Q: The target is a HigA-family addiction module antidote protein from Alphaproteobacteria: MVKLDPVHPGEILKEEFLIPLELSARRFAEIVNVPANRITRLINGDVSVTADTAYRLSRALGTTPDFWLNLQNKYDLHIVEDNGDYDDIVPIAAA

The starting nanobody, numbered sequentially along its chain, is: QVQLQESGGGLVQAGGSLRLSCAASGNTSGINAMGWYRQAPGKEREFVAGILRSGYPYYADSVKGRFTISRDNAKNTVYLQMNSLKPEDTAVYYCAVMSFSDSDYRSNRFYWGQGTQVTVSS

Co-folded model of the target and the binder:
Amino acid sequence: MVKLDPVHPGEILKEEFLIPLELSARRFAEIVNVPANRITRLINGDVSVTADTAYRLSRALGTTPDFWLNLQNKYDLHIVEDNGDYDDIVPIAAA
Amino acid sequence: QVQLQESGGGLVQAGGSLRLSCAASGNTSGINAMGWYRQAPGKEREFVAGILRSGYPYYADSVKGRFTISRDNAKNTVYLQMNSLKPEDTAVYYCAVMSFSDSDYRSNRFYWGQGTQVTVSS
Repeated sequence: MVKLDPVHPGEILKEEFLIPLELSARRFAEIVNVPANRITRLINGDVSVTADTAYRLSRALGTTPDFWLNLQNKYDLHIVEDNGDYDDIVPIAAA
Repeated sequence: QVQLQESGGGLVQAGGSLRLSCAASGNTSGINAMGWYRQAPGKEREFVAGILRSGYPYYADSVKGRFTISRDNAKNTVYLQMNSLKPEDTAVYYCAVMSFSDSDYRSNRFYWGQGTQVTVSS
């Protein structure tokens, strides 16, 4: 069972893949054919994983694209749940 | 769960060449990267070269241009061609693989071989 609260997917990329593989952000950007700052922003948590990024990561690292998108979804939901401002939305009666 | 079998080490004169091999067996379906590390007496283990499942190779600066890593995915085997060997390349060379399971990001596992000695005489 994973104990961690949702963390930014960029942190997972850095800590669980790049560091153990001895890949710098610059080298990894070359591998996935993007500018280096796109990877540095991602690992710093400054930008989200897009579908394009998820596919590039999956091809390079042998994951599925869904692995990365699911991490992003969990992170995004955690952020909005901390804001806590959806109580005025009333469910639609089904039947 | 992954077993690694290294071969190809030995004694060689400076300027010579050796080719290391490492075959992975067991639960190999999750292997996404393979590589080589080395440890000289009295020094910390250092990265030498790695190769991703796609076949993309990358190298430590100290061996770039002299060493070539390759892999055969059908055999789950990684190779290190070492050319222009120098006495400072003398070390125990360790094969390593990283295995990933898509169930959880914490399911990454690193597996190590037992090492093979490479000795380069001047």

Where do they meet?

A: The binder's CDR3 covers a largely hydrophobic patch including target I12, F17 and F67, with hydrogen bonds to target E16 and T64. CDR2 rests against target L21, L23 and I31. All structures and outcomes here are computed predictions, not laboratory measurements.

Q: Each variant edits the best binder so far, the parent. What do Y58D, M98I and R106F do?

A: The variant scores far below the parent and has no reliable pose. In the parent, CDR2's Y58 hydrogen-bonds to the target's L21 backbone and covers L21 and L23, while CDR3's M98 touches target F17 and L21. Aspartate probably suits those leucines poorly, though its effect isn't isolated.

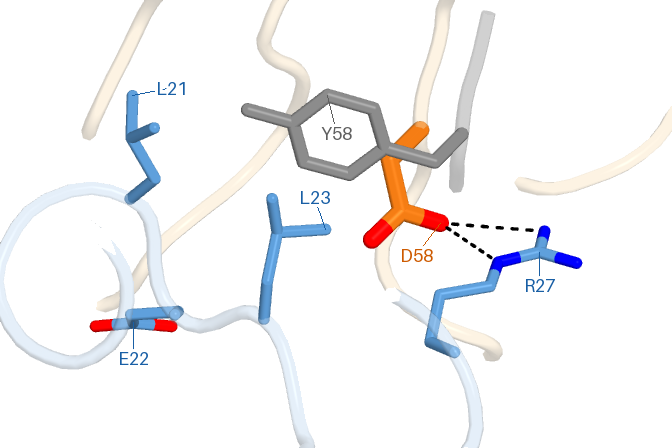
Y58D beside target L21, L23 and R27, with the old side chain gray, the new orange and target residues blue. The close-ups each come from a single predicted structure, whose polar contacts are dashed; the text follows the consensus of the predictions, so the two can differ.

Q: And D102E, R106Y and N108S, all in CDR3?

A: These come out ahead in the prediction and carry forward. The longer E102 keeps the hydrogen bond to target T64 and also reaches its backbone, T63 and F67. Where R106 has no steady partner, Y106 lies against target F67 and L71 and bonds to K74. S108 holds target E16 by both side chain and backbone, whereas N108 holds only the backbone. Any of these may contribute.

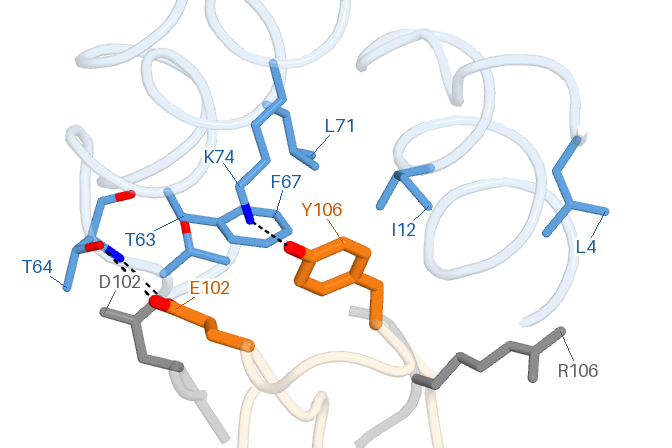
D102E and R106Y with target T63, T64, F67, L71 and K74.

Q: What about Y56W with S108K?

A: That pair scores below the new parent. W56 touches target I31 just as tyrosine does. K108 trades serine's hydrogen bonds for a salt bridge with target E16, so charge pairing may not replace a close polar fit.

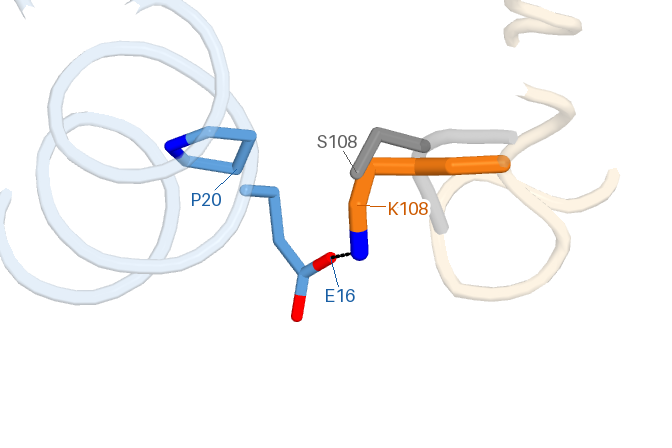
S108K beside target E16 and P20.

Q: How do L52V, Y58H and F110Y fare?

A: They fall far behind in the prediction, and the pose shifts. Binder position 52 moves from target L23 and I31 to L61 and G62, while position 58 leaves target L21 and L23 for I31, R59 and A60. Y110 adds a bond to the target's E16 backbone, apparently too little to offset a displaced CDR2.

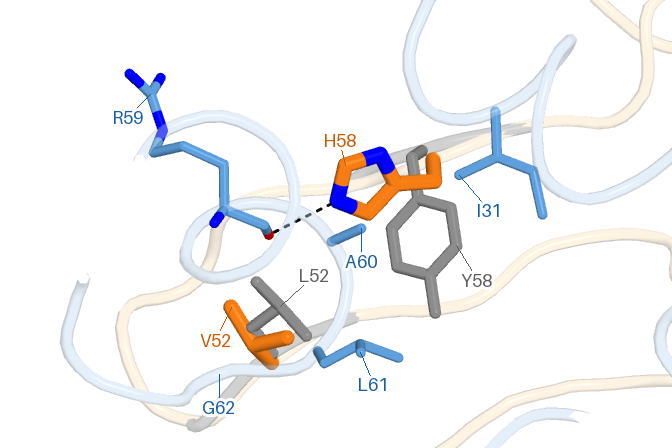
Y58H and L52V near target I31, A60 and L61, with the old binder laid onto the new pose.

Q: What follows from N32Y and Y106W?

A: Predicted binding is much weaker. CDR1's position 32 gives up its bond to the target's L61 backbone and meets E16, F17 and L21 instead. W106 contacts target V7 and I12 rather than F67, L71 and K74. Both larger side chains may fit the original sites poorly.

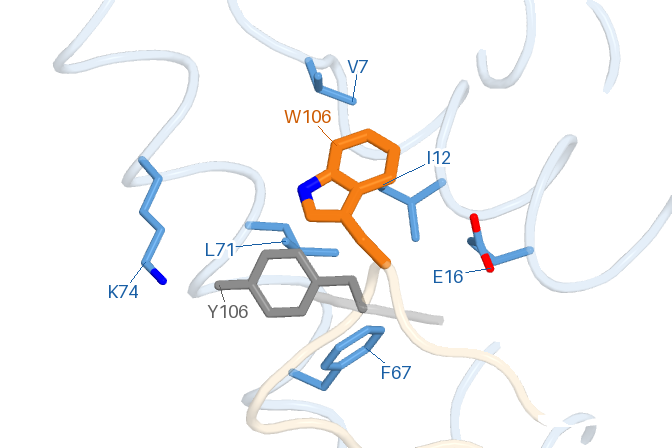
Y106W with target V7, I12, F67, L71 and K74.

Q: And Y56I, F100R and E102W?

A: This variant is far inferior by the score, with no dependable placement. The parent's F100 nestles among target I12, E16, F17 and F67, a mostly nonpolar setting where arginine is probably costly. Tryptophan at 102 also lacks the carboxylate suited to target T64.

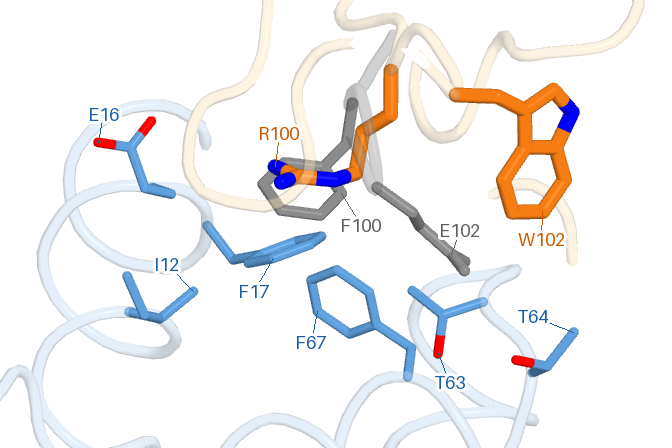
F100R and E102W with target I12, F17, T64 and F67.

Q: What happens with Y106W, S107G and S108Y?

A: They score far below the parent. W106 again leaves target F67, L71 and K74 for I12. Y108 keeps a bond to target E16 but loses those involving backbone, while position 107 only grazes the target either way. Binder F100 also loses target I12, E16 and F17, suggesting a wider disturbance of CDR3.

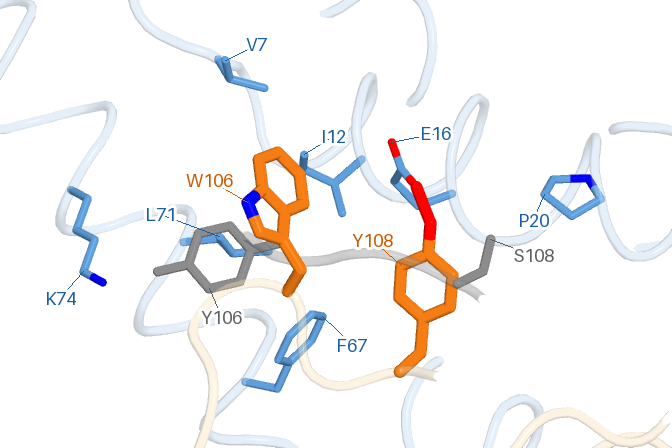
Y106W and S108Y near target I12, E16, F67 and K74.

Q: How about E102Y, Y106P and S108N?

A: The prediction puts them far behind. Y102 retains the bond to the target's T64 backbone but not to its side chain. P106 touches only target I12, and proline may also constrain the loop. N108 loses the bond to target E16's side chain.

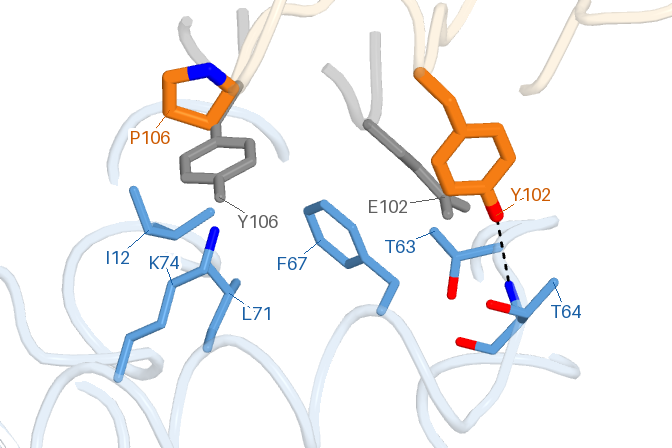
E102Y and Y106P with target I12, T64, F67 and K74.

Q: What do S54T, Y56I and S107Y give?

A: The variant is inferior by the score. T54 sits more firmly against target A60, I56 still meets target I31, and position 107 still just brushes target E16. These contacts don't explain the decline.

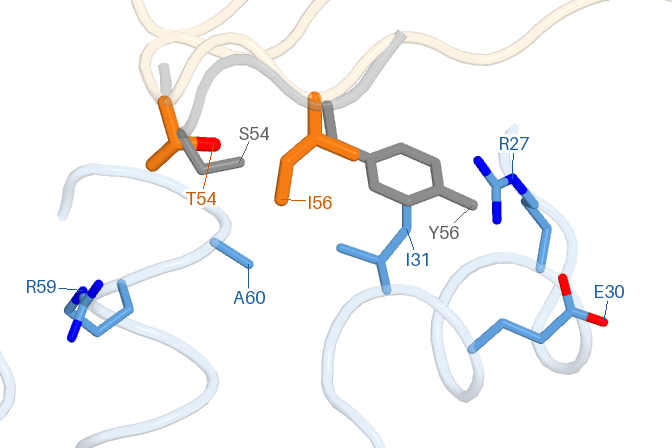
Y56I and S54T beside target I31, R59 and A60.

Q: And Y58R with F100Y?

A: It is predicted to bind far more weakly, and its pose is uncertain. Arginine replaces the ring covering target L21 and L23, while tyrosine adds a hydroxyl to the ring beside target I12, F17 and F67. Either could bring unwelcome polarity to a hydrophobic contact.

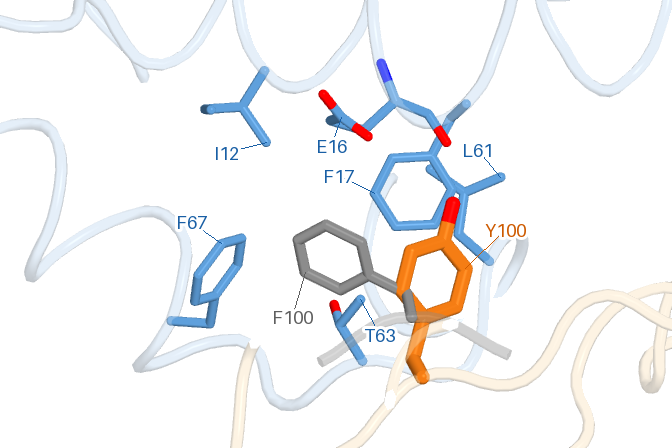
F100Y among target I12, F17 and F67, with the variant laid onto the parent's pose.

Q: What about N32S, E102D and S108A?

A: These score far below the parent. S32 preserves the bond to the target's L61 backbone, but D102 hardly reaches target T64, and A108 exchanges the bonds to target E16 for contact with F17. Glutamate's length and serine's hydroxyl both plausibly matter.

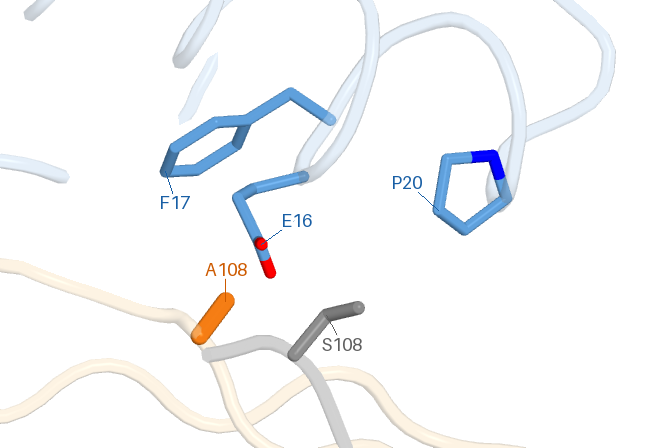
S108A with target E16, F17 and P20.

Q: How do N32R, Y106N and S108Y compare?

A: They come out far behind in the prediction. R32 bonds to the target backbone at G62 instead of L61. N106 loses target F67, L71 and K74. Y108 leans on target E16 and P20 without hydrogen bonding, suggesting that bulk is a poor substitute for serine's fit.

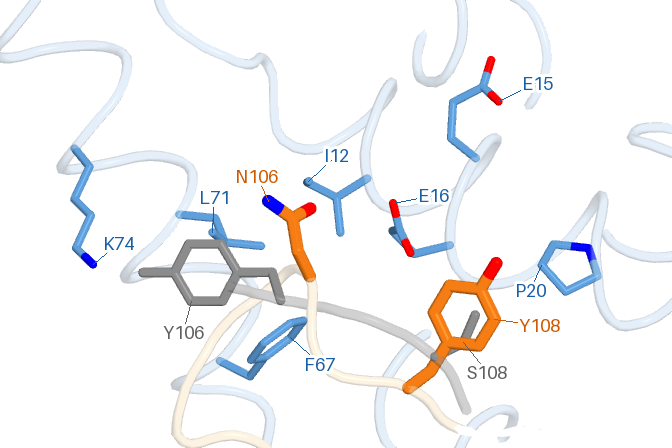
S108Y and Y106N with target E16, P20, F67 and K74.

Q: And Y56F, Y58F and S108N?

A: By the score, this variant is far inferior. Both rings keep their hydrophobic partners, but F58 has no hydroxyl for the target's L21 backbone, and N108 keeps only a bond to target E16's backbone. The lost hydrogen bonds may be responsible, though the edits can't be separated.

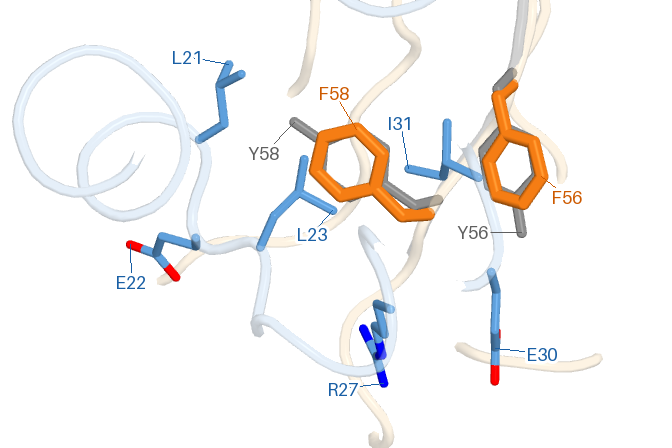
Y58F and Y56F beside target L21, L23 and I31.

Q: What does Y58K do with S108Y?

A: The pair scores far below the parent, without a trustworthy pose. It removes the tyrosine bonded to target L21 and the serine gripping target E16, so both anchors are probably compromised.

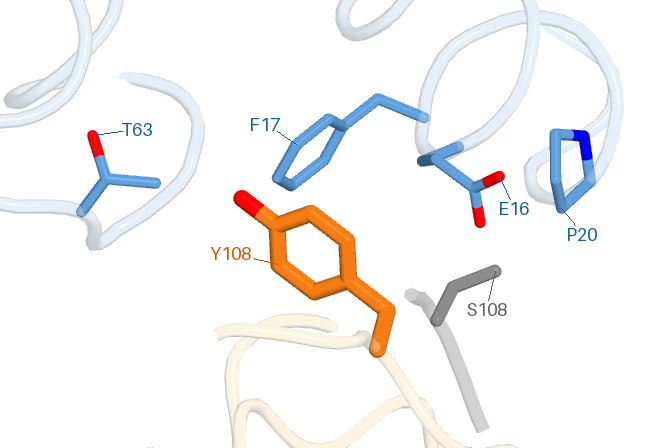
S108Y near target E16, F17 and P20, with the variant laid onto the parent's pose.

Q: How about S54G, Y56R and S101D?

A: This variant is predicted to bind more tightly and becomes the parent. Where S54 only skims target R59 and A60, G54 bonds backbone to backbone with A60, perhaps through glycine's flexibility. R56 keeps the contact with target I31 and adds a bond to its backbone. Position 101 has no steady partner before or after. Elsewhere, binder L52 gains target A60 and L61, although binder Y106 slips off target F67 and L71.

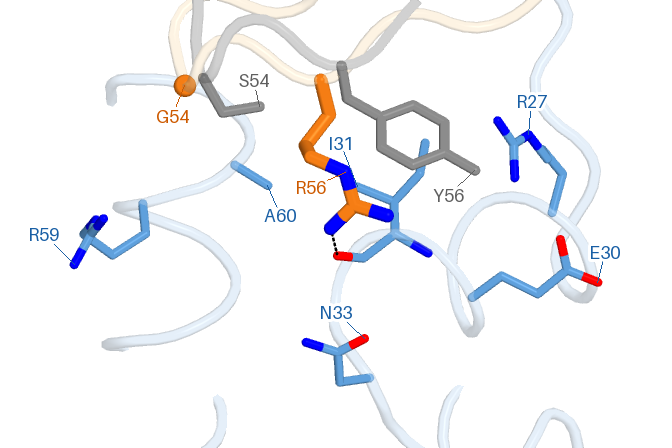
Y56R and S54G with target I31, R59 and A60.

Q: And R53H with Y105S?

A: They score above that parent and are kept. R53 touches only target G62, whereas H53 adds target L61 and a backbone bond with A60. S105 gives up tyrosine's contacts with target V7, I12, L71 and K74, but binder Y106 moves from target E11 and I12 back to F67, L71 and K74. The neighboring tyrosines may compete for one surface.

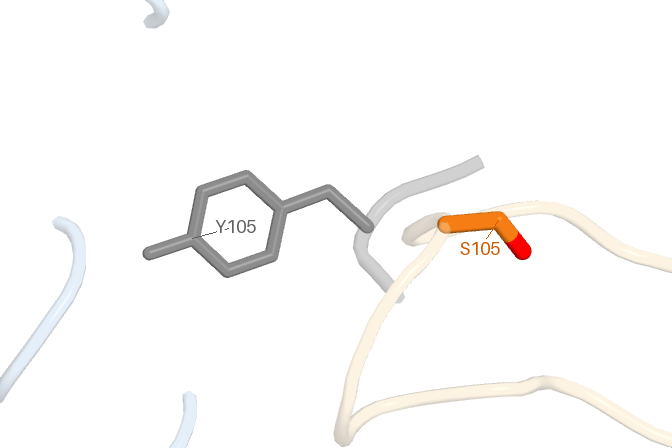
Y105S, with the old binder laid onto the new pose and no target residue near enough to draw.

Q: Which design is best overall?

A: This last one, which scores far above the start and has a confidently predicted interface. It carries R53H, S54G, Y56R, S101D, D102E, Y105S, R106Y and N108S: QVQLQESGGGLVQAGGSLRLSCAASGNTSGINAMGWYRQAPGKEREFVAGILHGGRPYYADSVKGRFTISRDNAKNTVYLQMNSLKPEDTAVYYCAVMSFDESDSYSSRFYWGQGTQVTVSS

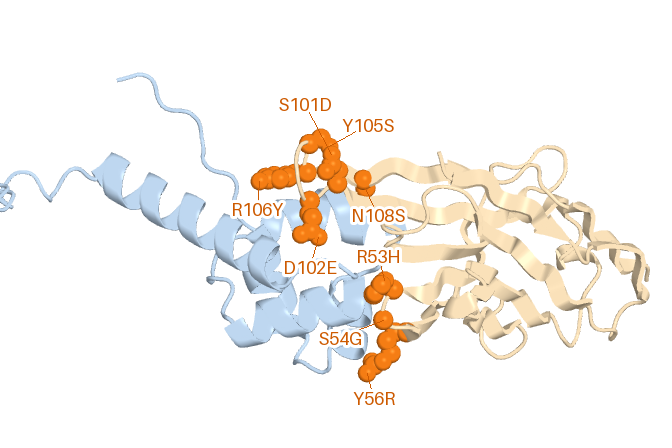
The final complex, with the target pale blue, the binder pale orange and changed side chains as orange spheres.

Q: What does this target want from a binder?

A: The predictions favor a hydrophobic center edged with well-placed hydrogen bonds. Binder M98 and F100 cover the patch around target F17, while binder L52 and Y58 cover the region around target L23, with Y58 also bonding to target L21. In CDR3, they favor a long acidic side chain at 102 for target T64, tyrosine at 106 for target F67, L71 and K74, and a small hydroxyl side chain at 108 for target E16. In CDR2, they favor H53, G54 and R56, which bond to the target backbone at A60 and I31.

The predictions disfavor variants that replace binder N32 or Y58, add polarity at 100, or depart from E102, Y106 or S108. Because the edits come in groups, each single-position preference remains an inference.